# Reshaping a minibinder against a Nisaea PAS domain

A methionine, its flexible, oily side chain carried on a helix, was the most distinctive residue of this site on a PAS domain-containing protein from Nisaea sp. Around it lay prolines, leucines and a glutamate, with strands and loops close by. The binder was a helical miniprotein of 67 residues.

Target: MPMDISNLRSDEAQWFLKFYRSQLSAGSAVPSKEALMPEVLMPVLSTIFIVEAPPQGFFFRLFGTKIADIIGREHSKRFMHEVLEESDFNHVNTMLTRCLAEPIVIATTERVVYSKQEWSQIEVIRCPFADAEGVPRYVAGTLSRVSTEHCTGISATTDRQTTWFERDDAPRVVIPLGAI

Starting design: ETAYQRFFREVRPHLKAAIRKVRERYGESLSEEDALLAIFSSEEAQKWIRDVLEGRAKIHPLPRDLQ

Predicted starting complex, target first:
Amino acid sequence: MPMDISNLRSDEAQWFLKFYRSQLSAGSAVPSKEALMPEVLMPVLSTIFIVEAPPQGFFFRLFGTKIADIIGREHSKRFMHEVLEESDFNHVNTMLTRCLAEPIVIATTERVVYSKQEWSQIEVIRCPFADAEGVPRYVAGTLSRVSTEHCTGISATTDRQTTWFERDDAPRVVIPLGAI
Amino acid sequence: ETAYQRFFREVRPHLKAAIRKVRERYGESLSEEDALLAIFSSEEAQKWIRDVLEGRAKIHPLPRDLQ
Repeated sequence: MPMDISNLRSDEAQWFLKFYRSQLSAGSAVPSKEALMPEVLMPVLSTIFIVEAPPQGFFFRLFGTKIADIIGREHSKRFMHEVLEESDFNHVNTMLTRCLAEPIVIATTERVVYSKQEWSQIEVIRCPFADAEGVPRYVAGTLSRVSTEHCTGISATTDRQTTWFERDDAPRVVIPLGAI
Repeated sequence: ETAYQRFFREVRPHLKAAIRKVRERYGESLSEEDALLAIFSSEEAQKWIRDVLEGRAKIHPLPRDLQ
């Protein structure tokens, strides 16, 4: 079923989906990576990520500093296998692979766990973008904190080795490109 | 032309050194657009842009972290 932009919880994800829709041409499968211009993305740029899919695996080309603050790690210019533990890697790899292969826009709500009683709920939107030959090879989107109910901040006891993504046990929100 | 497009038109001539530094760090083959994305992806840069657009700061001189 088509997803209404208002079903997204964060202003950043709503903005990015509106932007993505504005870049679709009639008959196009996905917008060009060239649409990801700094002057266009300025309103949300610190929450933006851009991932490339070279043969060696997914590569984090850009990872905004607000994202790094939320997850406690900086991933820019690193391959995904270098920075994600196995369970997180498998989840993100599945999401990125689906995003590019179908192709499809995927919005998820996920949890970043700092301790037993400290976590943030995040919303992530992933949108496919094409290379110069029209092949989906890039995933871009936003990652934002969306819940404050259990947000106690990152304490001195939270370190980078304990920060991870957990799967959202609730049904994931998936937005097929045809529904956009 | 959006306010952001106007901002970039005015700031771009001043960014040669910043782009060079990003290319030295991330590779000389990095496109200018990717370099600009990297330069402006920080919260500090985002705050500065908002401050300029809202009349609280000037484009020149550039903030130290953008030089």

Every structure and outcome here reflects how a prediction model saw the interface, and none was measured at the bench. Each step made one or more replacements in the working design, the best binder up to that point, and was compared with it.

## Step 1: I49A

The I49A variant was predicted to be a stronger binder than the starting design. The starting design could not be placed reliably on the target, so there were no old contacts to compare. With alanine at this position in helix 3, the binder found a pose in which A49 just grazed the target's M42. So light a contact hardly explained the gain, but removing the branched isoleucine may have made room for the binder to settle. I49A became the working design.

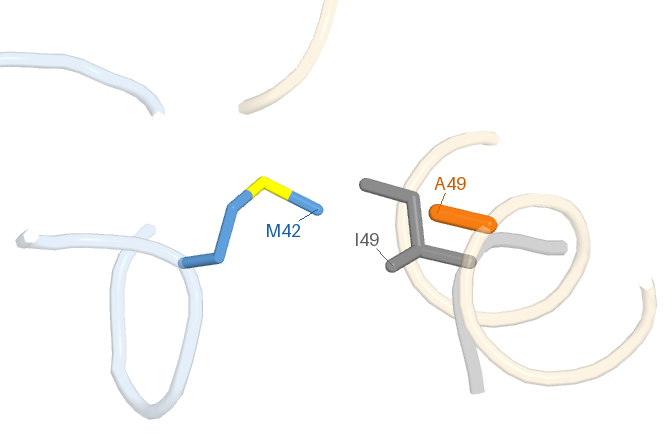
I49A near the target's M42, with the old side chain in gray, the new one in orange and target residues in blue. Throughout, dashed lines are the polar contacts of just the one model drawn; a bond that most other predictions lack is treated as absent in the text.

## Step 2: Y26F+L30I

With Y26F+L30I, the binder was expected to bind about equally well. In helix 1, F26 lay against the target's K77 as tyrosine had, and in the following loop I30 brushed that lysine as lightly as leucine had. Both replacements were conservative, and the ring seemed able to make its contact without the hydroxyl. Neither was kept.

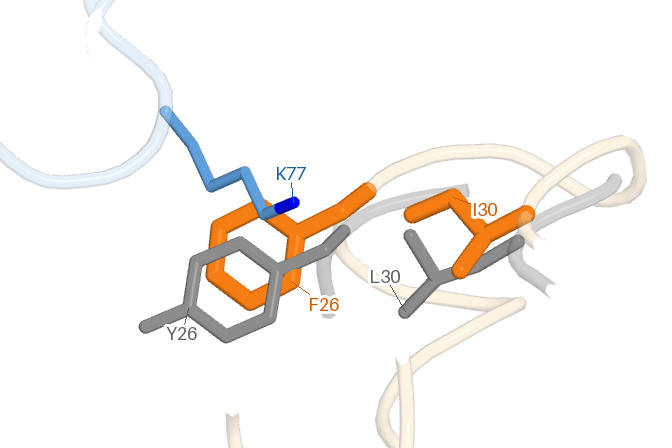
Y26F+L30I beside the target's K77.

## Step 3: S41L

The predicted affinity with S41L trailed that of the working design. The backbone of the binder's loop residue S41 had hydrogen-bonded to both the backbone and the side chain of the target's T65. Leucine traded those bonds for hydrophobic contact with the target's L45 and L62.

Nearby, the binder's L37 lost the target's L45, and its E43 lost a backbone hydrogen bond to T65 and contact with K66. The greasy side chain probably shifted the loop out of its hydrogen-bonding arrangement, so serine stayed.

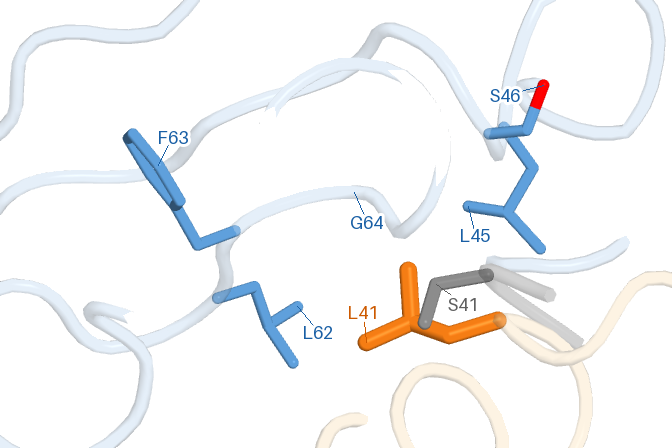
S41L among the target's L45, S46, L62, F63 and G64.

## Step 4: E33D

The E33D variant was modelled as about the same as the working design in binding. The shorter acid in helix 2 still rested on the target's P38, but now sat near the like charge of the target's E39. Meanwhile, the binder's R12 gained a salt bridge with E39. Repulsion and attraction may have cancelled, and E33 was retained.

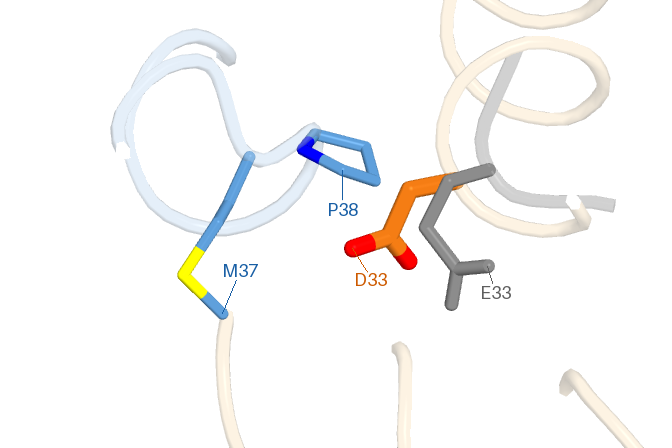
E33D next to the target's M37 and P38.

## Step 5: I59P+L62F

Once I59P+L62F was made, the binder was predicted to bind better. Both positions lay in the binder's C-terminal loop, and neither held a lasting contact with the target before or after. Elsewhere, the binder's L37 gained contact with the target's L62, while its Q46 lost the target's L45.

The benefit was presumably indirect, perhaps through proline stiffening the loop, but the two replacements were not tested apart. Both were carried forward.

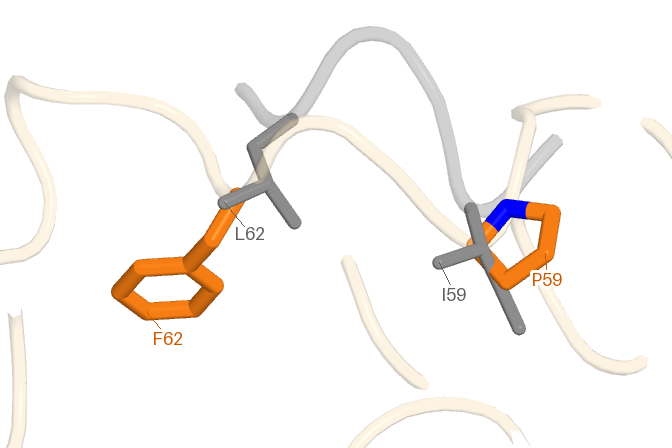
I59P+L62F, with no target residue close enough to be drawn.

## Step 6: A17E+S42D

The computed affinity with A17E+S42D fell far below that of the working design. Position 17 in helix 1 stayed clear of the target, and the binder's loop residue 42 leaned on the target's T65 as either serine or aspartate. The binder's E43 even gained a salt bridge with the target's K66 and escaped the like charge of D69.

These favorable-looking changes did not explain the drop. The pair was discarded.

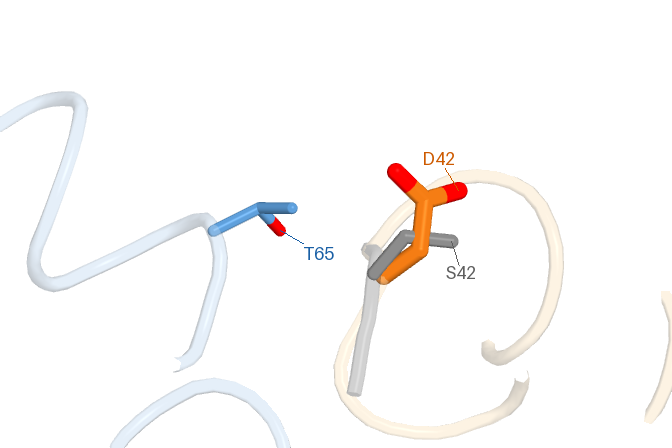
The S42D replacement from A17E+S42D, beside the target's T65.

## Step 7: S42D

The S42D variant was predicted to be a weaker binder than the working design. The aspartate kept the contact with the target's T65. The binder's E43 again moved away from the target's D69, this time touching and hydrogen-bonding to the target's S46.

Again the contacts offered no clear cause, and the replacement was dropped. The loss was smaller than in step 6, suggesting that A17E had added a cost of its own, perhaps within the binder's fold.

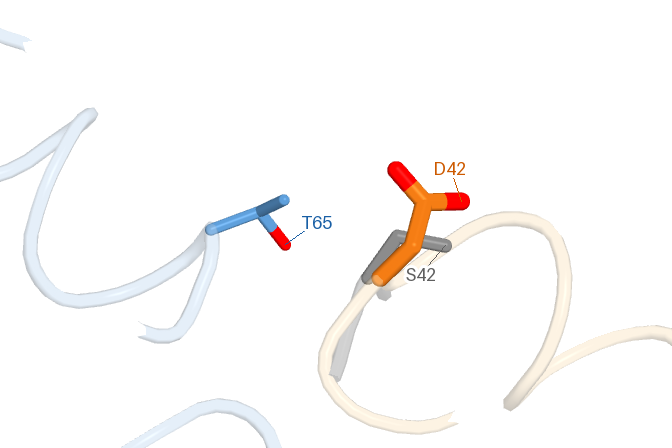
S42D alone, beside the target's T65.

## Step 8: Y4L

With Y4L, the binder was expected to bind far worse. Y4, near the start of helix 1, had spanned the target's E39, M42 and P43. Leucine reached E39 and M42 but not P43, and the binder's L37 also lost the target's L62.

Aromatic rings sit well against proline, and the broad tyrosine probably covered this patch in a way the shorter leucine could not. Y4 stayed.

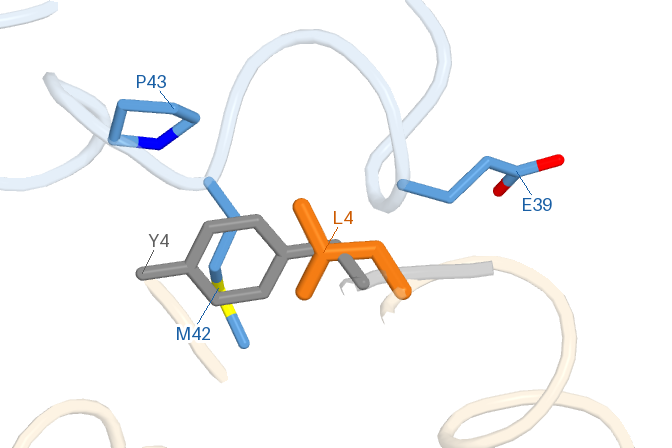
Y4L against the target's E39, M42 and P43.

## Step 9: L36F+Q46K

The modelled affinity with L36F+Q46K lagged far behind that of the working design. The binder's L36 in helix 2 had rested on the target's P38, and its Q46 in helix 3 had hydrogen-bonded to the backbone of the target's M42. The variant had no dependable pose from which to read new contacts.

Phenylalanine may have crowded the proline, or lysine may have been a poor substitute for the neutral amide. Neither could be singled out, and both were dropped.

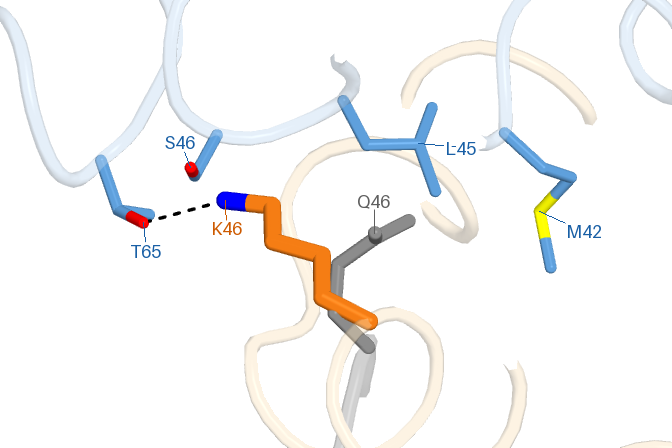
The Q46K replacement, with the target's M42, L45, S46 and T65.

## Step 10: A3P

The A3P variant was predicted to bind much like the working design. Neither residue at the binder's position 3 made a consistent target contact. Proline is often tolerated in the first turn of a helix, where its missing backbone NH costs little, which may explain the neutral result. A3 was retained.

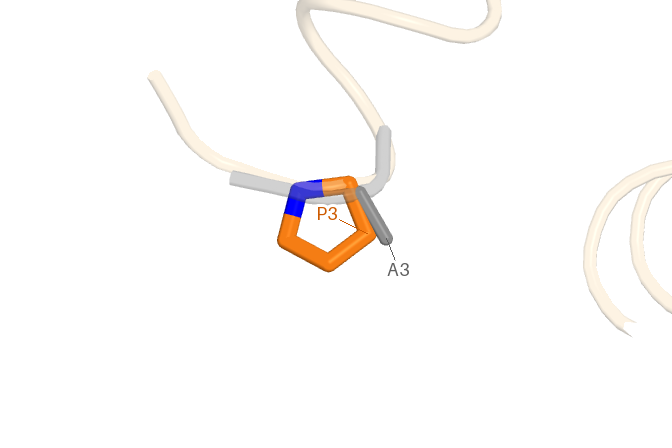
A3P, with no target residue near enough to be drawn.

## Step 11: A18P+S42D

When A18P+S42D was made, the binder was computed to bind better. Position 18 in helix 1 remained away from the target, and the binder's D42 sat against the target's T65 just as serine had.

S42D alone had lowered predicted binding in the same working design, so the comparison pointed to A18P, at least in the company of D42. A proline within a helix can bend it and might have adjusted the binder's shape, though the contacts revealed no mechanism. Both replacements were carried forward.

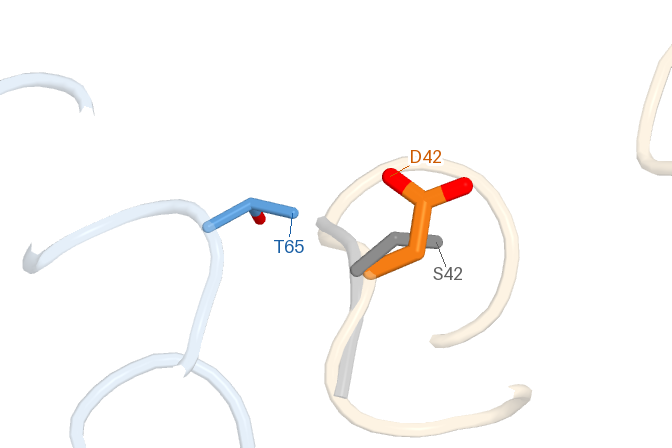
The S42D replacement from A18P+S42D, next to the target's T65.

## Step 12: F8M+L37F+F40E+S41A

The predicted affinity with F8M+L37F+F40E+S41A was far below that of the working design. On the binder, F8 in helix 1 had covered the target's P38, E39 and M42. In helix 2, L37 had nestled against the target's P38, L45 and L62, and F40 against M42. S41 had touched the target's L62 and hydrogen-bonded to T65 through its backbone.

The variant could no longer be positioned with confidence. Losing the rings around M42, putting a charge beside it or overfilling the space around L37 could each have contributed. None of the replacements was kept.

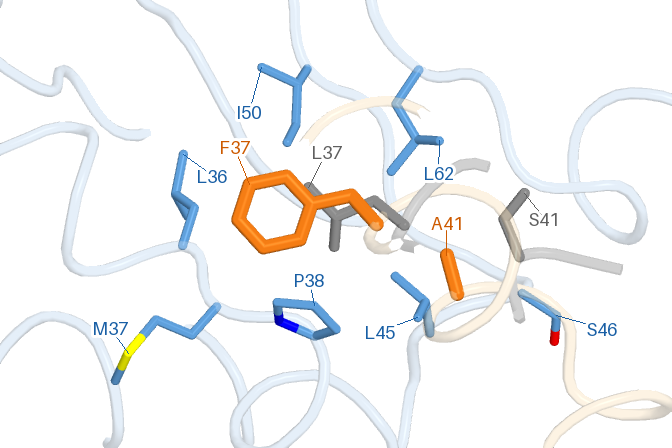
L37F and S41A, with the variant laid onto the earlier design's pose, near the target's P38, L45, I50 and L62.

## Step 13: F8I+L37V

The F8I+L37V variant was modelled as a far weaker binder than the working design. It had no reliable pose to replace the one in which the binder's F8 covered the target's P38, E39 and M42, and its L37 reached P38, L45 and L62.

Both new residues were hydrophobic, so greasiness alone was apparently not enough. Isoleucine and valine are smaller than the residues they replaced and branch close to the backbone, which may have spoiled the fit or strained the helices. The pair was rejected without showing which mattered more.

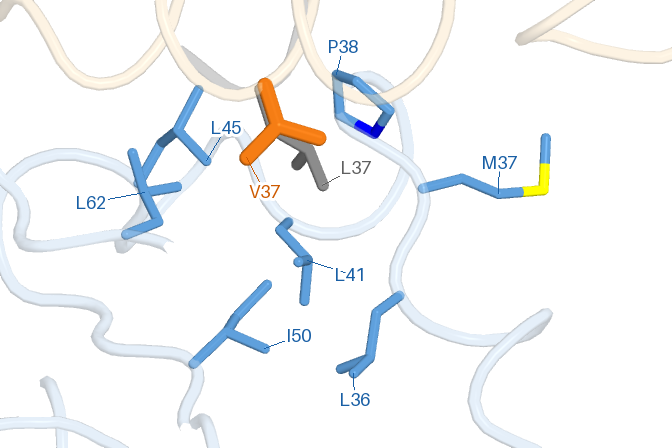
The L37V replacement among the target's P38, L41, L45, I50 and L62.

## Step 14: F40Q+D42L

With F40Q+D42L, the binder was predicted to bind far worse. The binder's F40 had lain against the target's M42 and its D42 against T65, but the variant's placement was too uncertain to assign contacts.

As in step 12, a polar residue had displaced a ring well suited to methionine. That made F40Q a plausible cause, although D42L could not be cleared. Neither was kept.

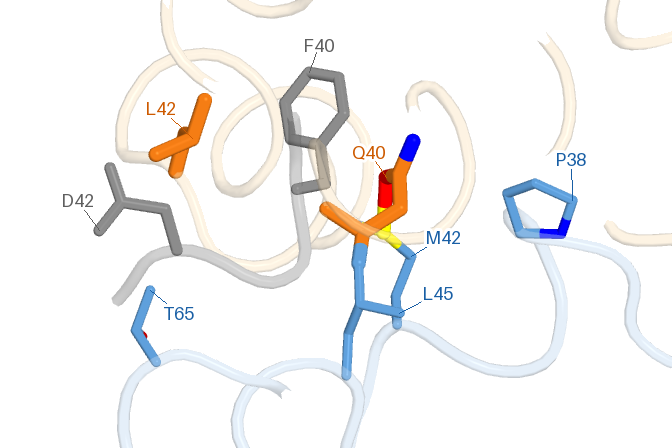
F40Q+D42L near the target's P38, M42, L45 and T65.

## Step 15: L30F+A38M+S41N+D42S

The computed affinity with L30F+A38M+S41N+D42S exceeded that of the working design. The binder's L30 had only skimmed the target's K77, whereas F30 lay against R61, an arginine whose flat charged group suits an aromatic partner. In helix 2, A38 had grazed the target's L62, while the longer M38 reached K77.

The binder's N41 kept serine's contact with the target's L62 and used its side chain to hydrogen-bond to the backbone of F63 and T65, replacing the bonds made by serine's backbone. Unlike leucine in step 3, it offered a polar group here. The restored S42 touched T65 only lightly.

Elsewhere, the binder's R12 gained a salt bridge with the target's E39, its S29 a backbone hydrogen bond to R61, and its L37 contact with the target's L41. In exchange, L37 lost the target's L45, and the binder's E43 and Q46 lost their hydrogen bonds to T65 and M42, respectively. Broader coverage probably outweighed these losses, though no single replacement could claim the gain. All four were carried forward.

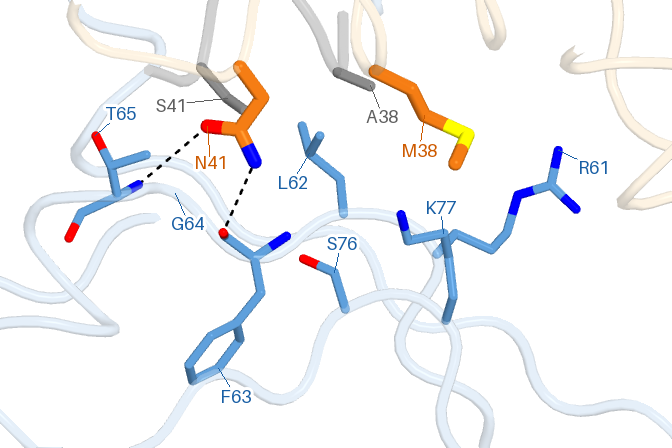
S41N and A38M near the target's R61, L62, F63, T65 and K77.

## Step 16: Q5K+S42H

The Q5K+S42H variant was predicted to be a weaker binder than the working design. In helix 1, Q5 had rested against the target's E39, but lysine scarcely reached it despite the opposite charge. The binder's H42 made fuller contact with the target's T65 than serine had.

The binder's L37 and N41 both picked up the target's L45, and N41 gained a backbone hydrogen bond to T65. However, N41 lost its bond to the target's F63, and the binder's R12 lost its salt bridge with E39. Those losses may have outweighed the gains, and the pair was dropped.

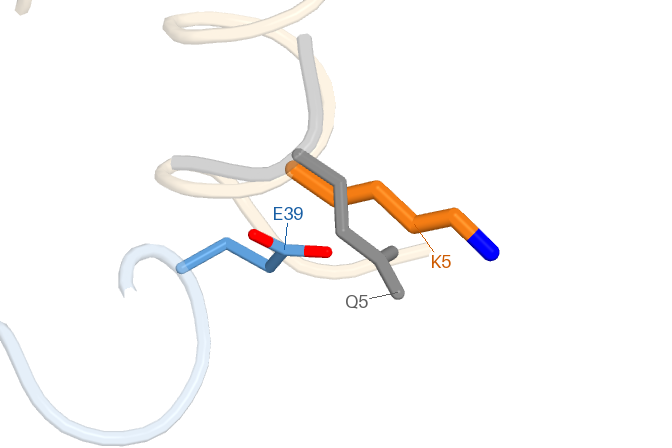
The Q5K replacement beside the target's E39.

## The resulting design

The best design came from step 15. It carried A18P, L30F, A38M, S41N, I49A, I59P and L62F, with position 42 back at serine. It was predicted to bind far better than the start, with a confidently modelled interface.

Final design: ETAYQRFFREVRPHLKAPIRKVRERYGESFSEEDALLMIFNSEEAQKWARDVLEGRAKPHPFPRDLQ

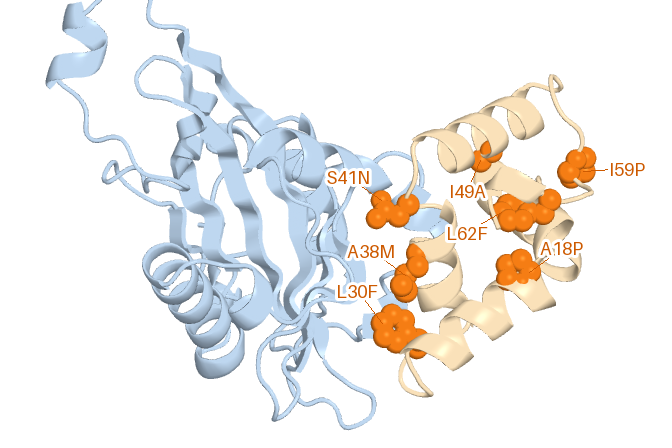
The final complex, with the target pale blue, the binder pale orange and side chains that differ from the start as orange spheres.

## What this target wants

The predictions favored aromatic cover for the target's helical patch at P38, E39, M42 and P43, supplied by the binder's Y4, F8 and F40. Leucines at binder positions 36 and 37 met P38, with L37 also reaching the target's L41 and L62. Only Y4 among these was tested alone, so the evidence for the rest came from combined replacements.

Around that core, the modelled interface favored a polar residue at binder position 41, with asparagine bonding to the backbone of the target's F63 and T65. The binder's F30 met R61, and its Y26 and M38 met K77. Salt bridges joined the binder's R12 to the target's E39, and its D34 to K33 and R61, although position 34 was never varied.

The predictions argued against shrinking the binder's aromatic side chains around M42 or making them polar, resizing L37, putting leucine at 41 or restoring isoleucine at 49. They also favored keeping P18, P59 and F62, which arrived in improved designs without lasting target contacts of their own.